Q: What surface does this 82-residue minibinder cover on its target, a dinitrogenase iron-molybdenum cofactor biosynthesis domain-containing protein from a Deltaproteobacteria bacterium?

Target: MKIAIPTFGPRVSPRFDCAPCLLLFTLENGKVVGSENFSLQSWDRLQRLEKLKELGVHTLICGAIDGHSAQVLEDSRVRVISWVAGEAGEALRRFLEGRLRSGAELCPPCRRGRRRAGNCCGQKKSNRGGSP

Starting binder: SAVDEKADDFERNLSKMSDNAPIERKIALAEIFFFMFAEDNGYSQKIADRHWKKFKKEARGAKSKRELAKLFRKLLEELAAQ

In silico complex, binder last:
Amino acid sequence: MKIAIPTFGPRVSPRFDCAPCLLLFTLENGKVVGSENFSLQSWDRLQRLEKLKELGVHTLICGAIDGHSAQVLEDSRVRVISWVAGEAGEALRRFLEGRLRSGAELCPPCRRGRRRAGNCCGQKKSNRGGSP
Amino acid sequence: SAVDEKADDFERNLSKMSDNAPIERKIALAEIFFFMFAEDNGYSQKIADRHWKKFKKEARGAKSKRELAKLFRKLLEELAAQ
């Protein structure tokens, strides 16, 4: 069983689509038997989804995720636990204890009206395309 | 303003949570919105984390969603004043 956590430093990344790194945990009998770290720095959303499928991820633990990405993953039988915050290690611990819940009943953050000066995973400032 | 927009976004999403939801769940929502704000506006992770740690202590004492929303707006304002 494989658990993926998009990360931003030690934290679960607040956004799935621009997380710079991915932690992958391999579980056997409810115990972590391996872990790997992948850089996603220059990857777009489609590449990220394909990577999760290639890795054989069973569960994604993430922050905010757009509805399309969540649906693609669910259609590929990847369980999505979204709107998770805090340190990635703590999120994994709560998952292993059966205590990690998705915030799926919450609305995604509204991106309309946001203006960004910097990049989020390669996005450009010239015309805000921050919609999911 | 970017502060007003993010604070309003947080408050709107917070209003959809049960009043009885655990405070830690409300704080988790705030963490997501705050670090999105910090990333969107180019604040260093180190500076943002310092402000977040202070807020988290205060937020655990919040008695209502309204109080938490006020603390969150103050958090954004303090980061923006850097």
């Amino acid at each position: 069983m494989k658990i993926a956590i998009p990360t931003f430093g030690p934290r679960v990344s607040p956004r799935f689509d621009c997380a710079p790194c991915l932690l992958l945990f391999t579980l056997e009998n409810g115990k972590v038997v391996g872990s790997e770290n992948f850089s996603l720095q220059s990857w777009d959303r489609l590449q990220r989804l394909e990577k999760l499928k290639e890795l054989g991820v069973h569960t994604l633990i993430c922050g905010a995720i757009d509805g399309h990405s969540a649906q693609v993953l669910e259609d590929s039988r990847v369980r999505v636990i979204s709107w998770v915050a805090g340190e990635a290690g703590e999120a994994l611990r709560r998952f292993l204890e059966g205590r990690l819940r998705s915030g799926a009943e919450l609305c995604p953050p509204c991106r309309r009206g946001r203006r960004r000066a910097g990049n989020c995973c390669g996005q450009k400032k010239s015309n805000r395309g921050g919609s999911p | 303003s970017a502060v007003d927009e993010k604070a309003d976004d947080f408050e709107r999403n917070l209003s959809k949570m049960s009043d009885n939801a655990p405070i830690e769940r409300k704080i988790a929502l705030a963490e997501i919105f705050f670090f999105m704000f910090a990333e969107d506006n180019g604040y260093s992770q180190k500076i943002a984390d310092r402000h977040w740690k202070k807020f988290k202590k205060e937020a655990r004492g919040a008695k209502s969603k309204r109080e938490l929303a006020k603390l969150f707006r103050k958090l954004l304002e303090e980061l923006a004043a850097q």

A: Mostly loops. The binder's helices lie across target F8, R11, P14 and R15, the stretch from W83 to G86, and the region around L106 and C107. All structures and binding effects here are computed, not measured.

Q: Tell me plainly whether D49L helps or harms binding.

A: It harms predicted binding. D49, on the binder's third helix, forms a salt bridge with target R11, and with leucine there the binder cannot be placed reliably. Losing the charge pair is the likely cause.

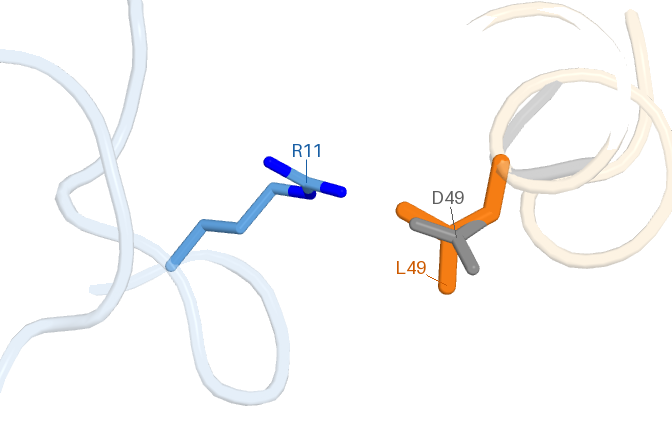
Binder D49L beside target R11, overlaid on the earlier pose, with the old side chain gray, the new one orange and the target blue. Each close-up shows one of several predicted models, with close polar atoms joined by dashes; the text goes by what most predictions agree on, which may be fewer bonds.

Q: Were the binder to carry Q45Y, how would it fare?

A: Likely worse than the starting design. Binder Q45, also on the third helix, rests against target F8. Tyrosine could in principle stack with that ring, but no dependable complex emerges, perhaps because it is too bulky here.

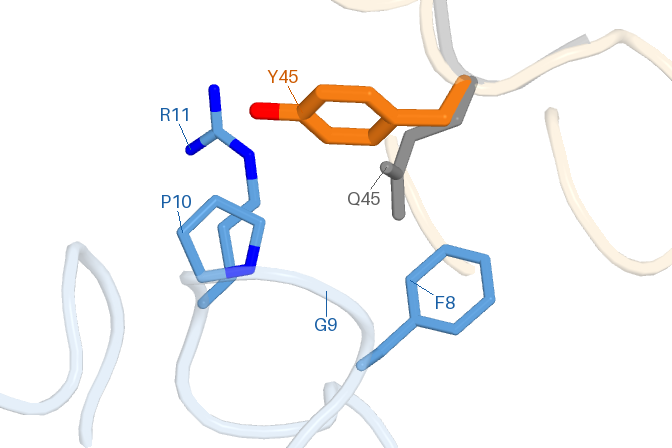
Binder Q45Y on the earlier pose, with target F8, G9, P10 and R11.

Q: Describe how the F35R variant binds compared with the best design so far.

A: It is predicted to bind far more weakly. F35, on the binder's second helix, lies against target R11 and P14, whereas the variant's placement is uncertain. Arginine probably both removes a nonpolar surface and brings positive charge up to target R11.

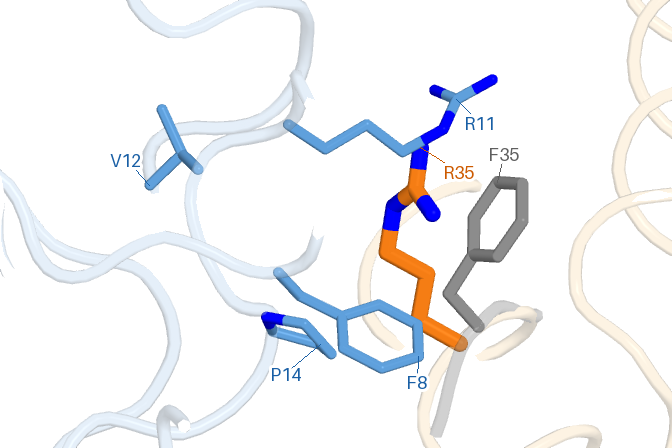
Binder F35R on the earlier pose, with target F8, R11, V12 and P14.

Q: If the binder acquires N13F/L29W, which direction does binding move?

A: Downward, most likely. Binder N13, on the first helix, touches target C107, and binder L29, on the second, touches target W83. The variant has no clear binding position. The larger rings may crowd the interface, but neither substitution can be blamed individually.

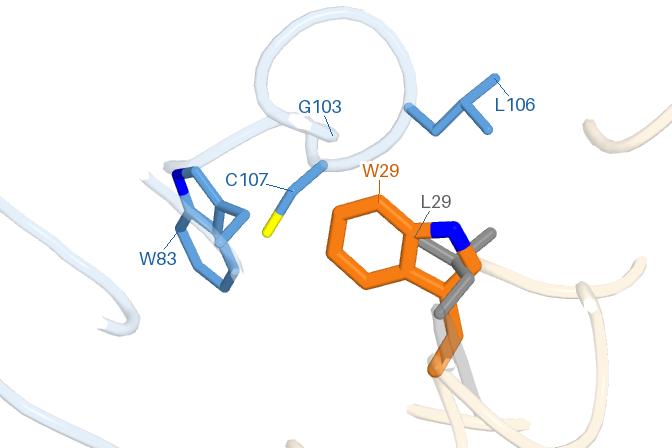
Binder L29W with target W83, G103, L106 and C107.

Q: Is the W52E variant a stronger binder than the best design so far?

A: No, it is predicted to be far weaker. W52, on the binder's third helix, only grazes target R11, yet the variant has no reliable placement. So slight a contact does not explain so large a loss.

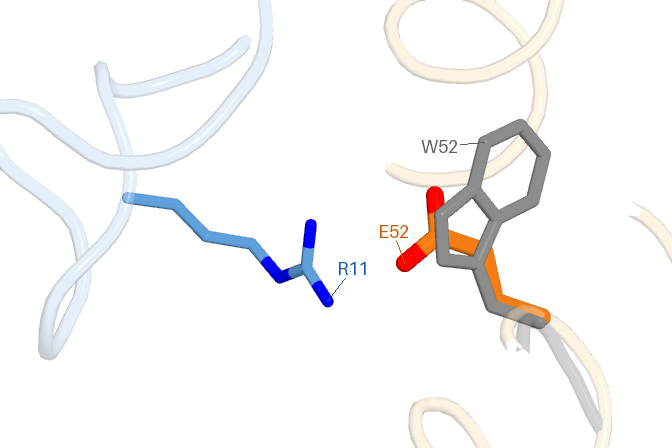
Binder W52E on the earlier pose, with target R11.

Q: Does F35L help or harm?

A: It harms modelled binding, though less than arginine does. Leucine keeps the position nonpolar, but the binder's placement still becomes uncertain. The broad, flat phenylalanine ring seems to fit target R11 and P14 better than a smaller, branched side chain.

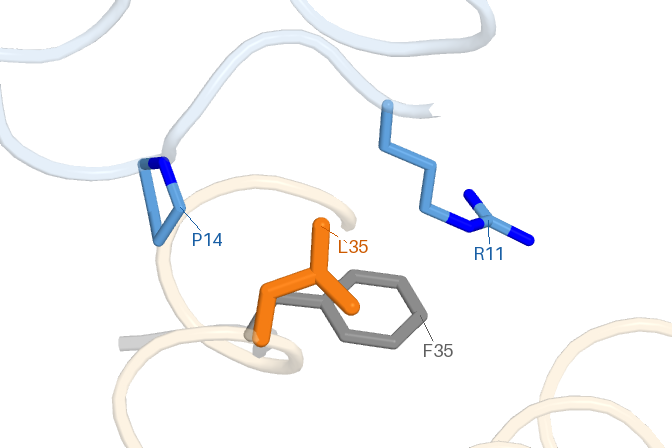
Binder F35L beside target R11 and P14.

Q: How would the binder fare with I32Y?

A: Likely worse than the starting design. I32, on the binder's second helix, nestles against target W83 and A85, and tyrosine yields no trustworthy arrangement. This spot may need a compact nonpolar side chain rather than a long ring with a polar tip.

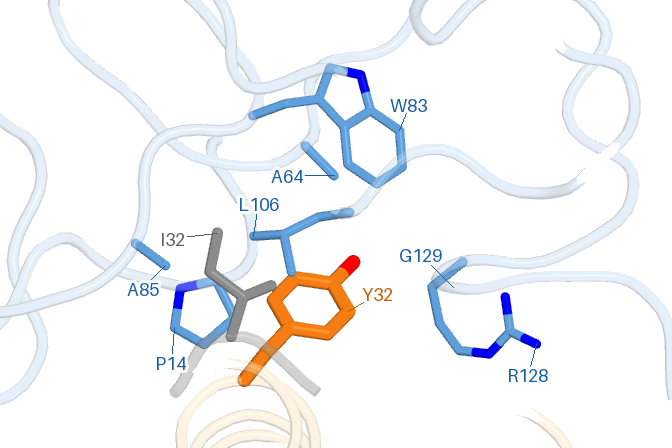
Binder I32Y among target residues including P14, W83, A85 and L106.

Q: How does the E31L variant bind by comparison?

A: Far more weakly, by prediction. E31, on the binder's second helix, forms a salt bridge with target R11, touches A85 and hydrogen-bonds to the backbone of G86. Leucine's side chain can make neither polar interaction, which probably explains why the variant finds no clear position.

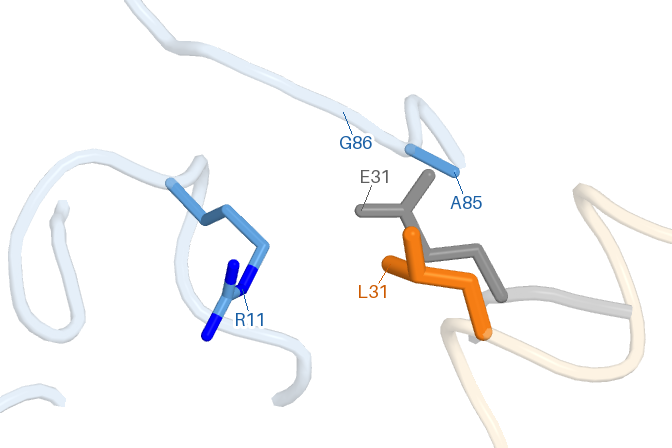
Binder E31L with target R11, A85 and G86.

Q: Suppose the binder acquires W52D. Which way does binding move?

A: Downward, most likely, though less steeply than with glutamate. Tryptophan's glancing contact with target R11 again gives way to an uncertain complex. Both acids lose despite the nearby positive charge, so the ring may support the binder's own helix packing.

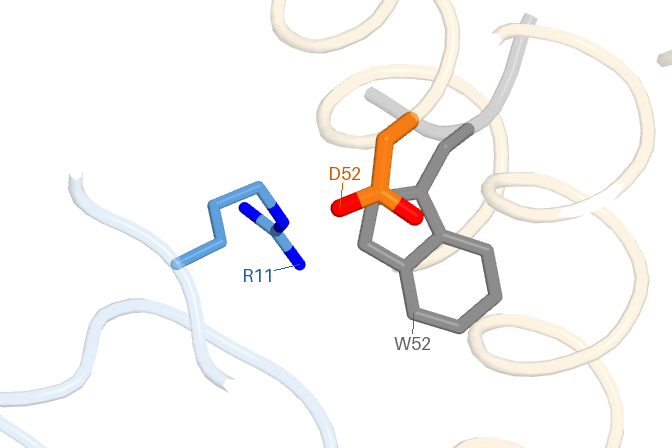
Binder W52D beside target R11.

Q: Is the E31K variant stronger than the best design so far?

A: No, it is expected to be far weaker, with no dependable placement. Lysine reverses the charge that pairs with target R11, presumably turning attraction into repulsion. The starting design remains the best so far.

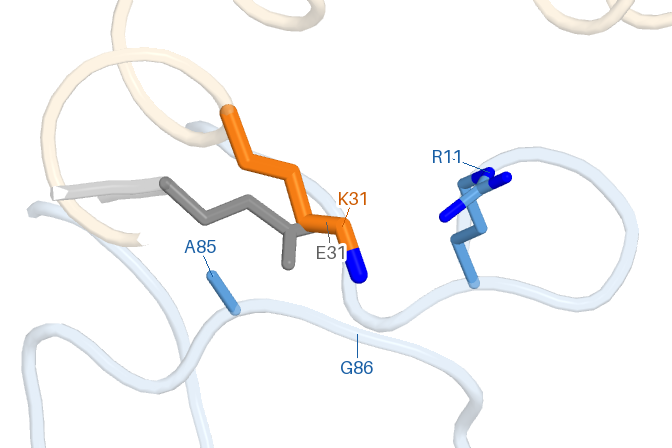
Binder E31K with target R11, A85 and G86.

Q: Plainly, does E39M help or harm?

A: It helps predicted binding greatly and is carried forward. E39, on the binder's second helix, only brushes target P14 and C18, while methionine settles against both and against target F8. A flexible, uncharged side chain likely suits this nonpolar patch better than a carboxylate. The binder also shifts, bringing its Q45 onto target P10 and taking its K6 away from the like charge of target R15.

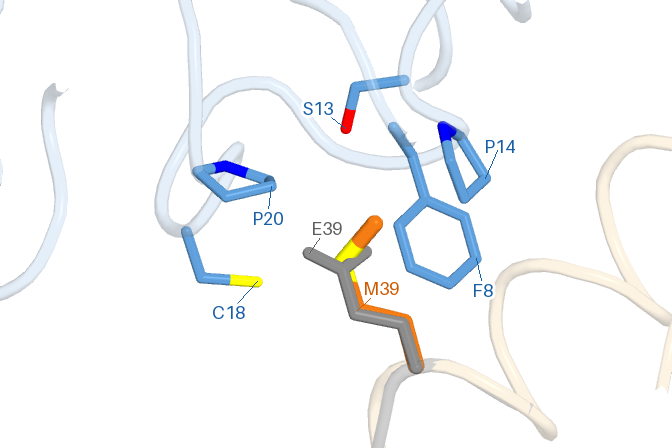
Binder E39M with target F8, S13, P14, C18 and P20, the old binder overlaid on the new pose.

Q: Were that design to carry H51F too, how would it fare?

A: Likely better, so H51F is kept. This position on the binder's third helix has no consistent target contact with either residue, so contacts do not explain the gain. Phenylalanine might improve packing within the binder.

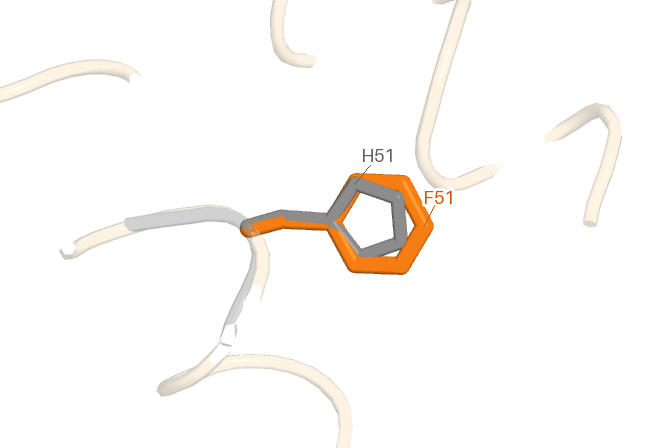
Binder H51F, the old binder overlaid on the new pose, with no target residue near enough to draw.

Q: Describe how adding E31Y compares with the E39M/H51F design.

A: The variant is predicted to bind far more weakly and cannot be placed with confidence. Tyrosine can hydrogen-bond but lacks glutamate's charge for pairing with target R11. Leucine and lysine lack it too, suggesting that the carboxylate is what matters.

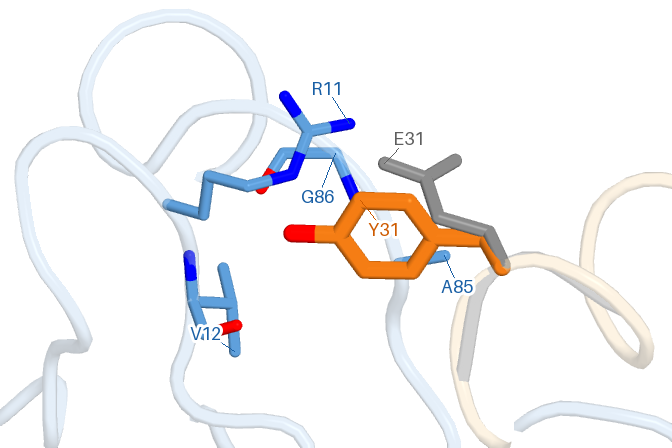
Binder E31Y on the earlier pose, with target R11, V12, A85 and G86.

Q: If the best design so far acquires A38V/K54R, where does binding go?

A: Upward, most likely, and both are carried forward. A38, on the binder's second helix, has no lasting target contact, but the larger valine reaches target F8. Binder position 54, on the third helix, has none before or after. As the binder shifts, its E31 loses the hydrogen bond to target G86, its F35 leaves target F8, and its M39 leaves target C18. Valine's nonpolar contact is a plausible contributor, but no variant separates the two substitutions.

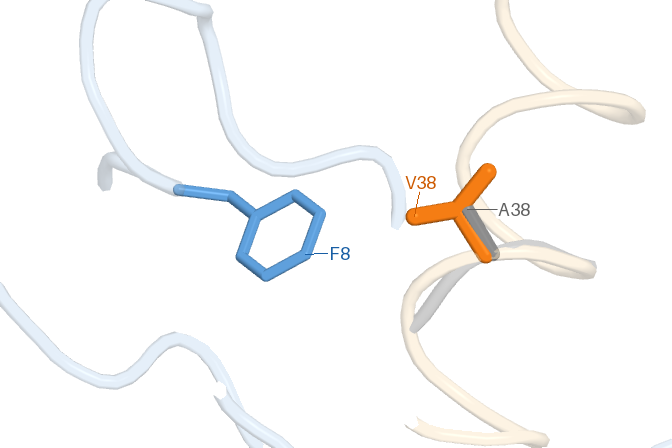
Binder A38V beside target F8, the old binder overlaid on the new pose.

Q: Is the F33Y variant stronger than that design?

A: No, it is predicted to be about equivalent and is not kept. Either ring, on the binder's second helix, leans on target W83, although the binder shifts. The added hydroxyl appears tolerated without offering anything useful.

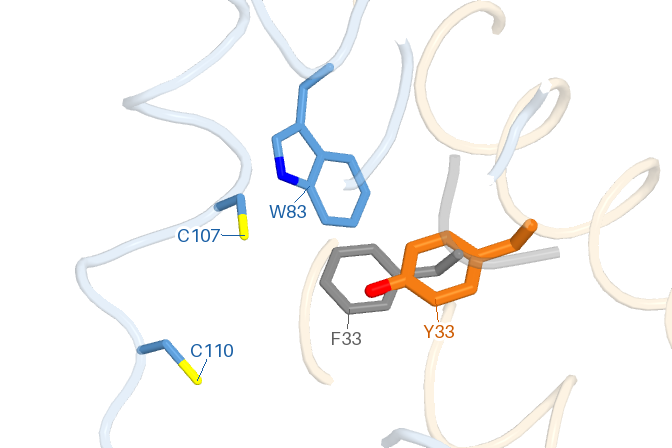
Binder F33Y with target W83, C107 and C110.

Q: Tell me whether Q82Y helps or harms.

A: Neither, really, in the prediction, so glutamine stays. The binder shifts, but its last residue, in a loop, makes no persistent target contact in either form. The ring probably has nothing to engage.

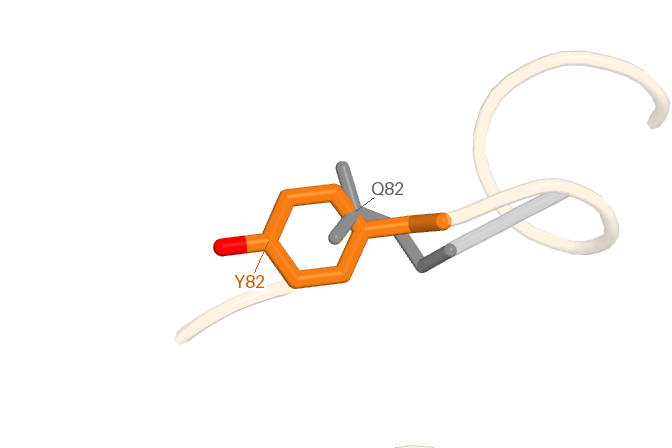
Binder Q82Y, the old binder overlaid on the new pose, with no target residue close enough to show.

Q: How would M39R fare against the best design so far?

A: Likely far worse, so methionine stays. Binder M39 lies against target F8 and P14. In a shifted complex, arginine keeps target F8, touches C18 and hydrogen-bonds to its backbone, but loses P14. Methionine outperforms both glutamate and arginine, suggesting that a charge on this patch costs more than a hydrogen bond repays.

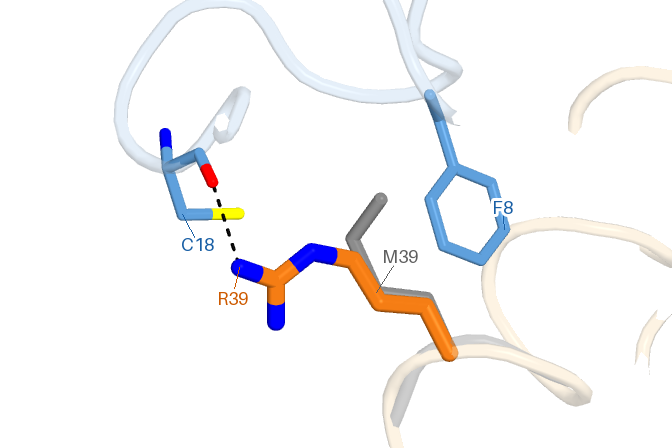
Binder M39R with target F8 and C18, the old binder overlaid on the new pose.

Q: Which design is best overall?

A: The one carrying A38V/E39M/H51F/K54R. It is predicted to bind far better than the start, with a confidently modelled interface.

Its sequence: SAVDEKADDFERNLSKMSDNAPIERKIALAEIFFFMFVMDNGYSQKIADRFWKRFKKEARGAKSKRELAKLFRKLLEELAAQ

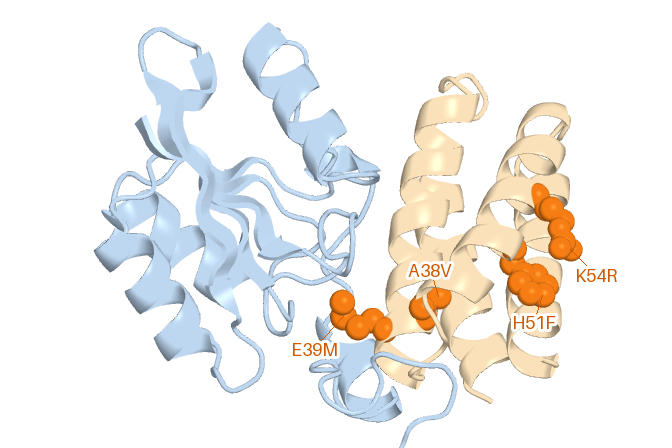
The whole final complex, with the target pale blue, the binder pale orange and side chains that differ from the start as orange spheres.

Q: What does this target want from a binder?

A: The predictions favor a nonpolar face on the binder's second helix, with acids placed to meet the target's arginines. Binder I32, F33 and M36 cover target W83, binder F35 lies on target R11 and P14, and binder V38 and M39 meet target F8. Binder E31 and D49 pair with target R11, and binder D40 with target R15, though no variant tests D40 or M36.

On the binder, they favor acids at 31 and 49, compact isoleucine at 32, phenylalanine at 35 and flexible, nonpolar methionine at 39, along with F51 and W52 despite little or no target contact. They disfavor removing either acid that pairs with target R11, arginine at binder position 35, charge at 39, acids at 52, tyrosine at 32 or 45, and large rings at 13 and 29 together.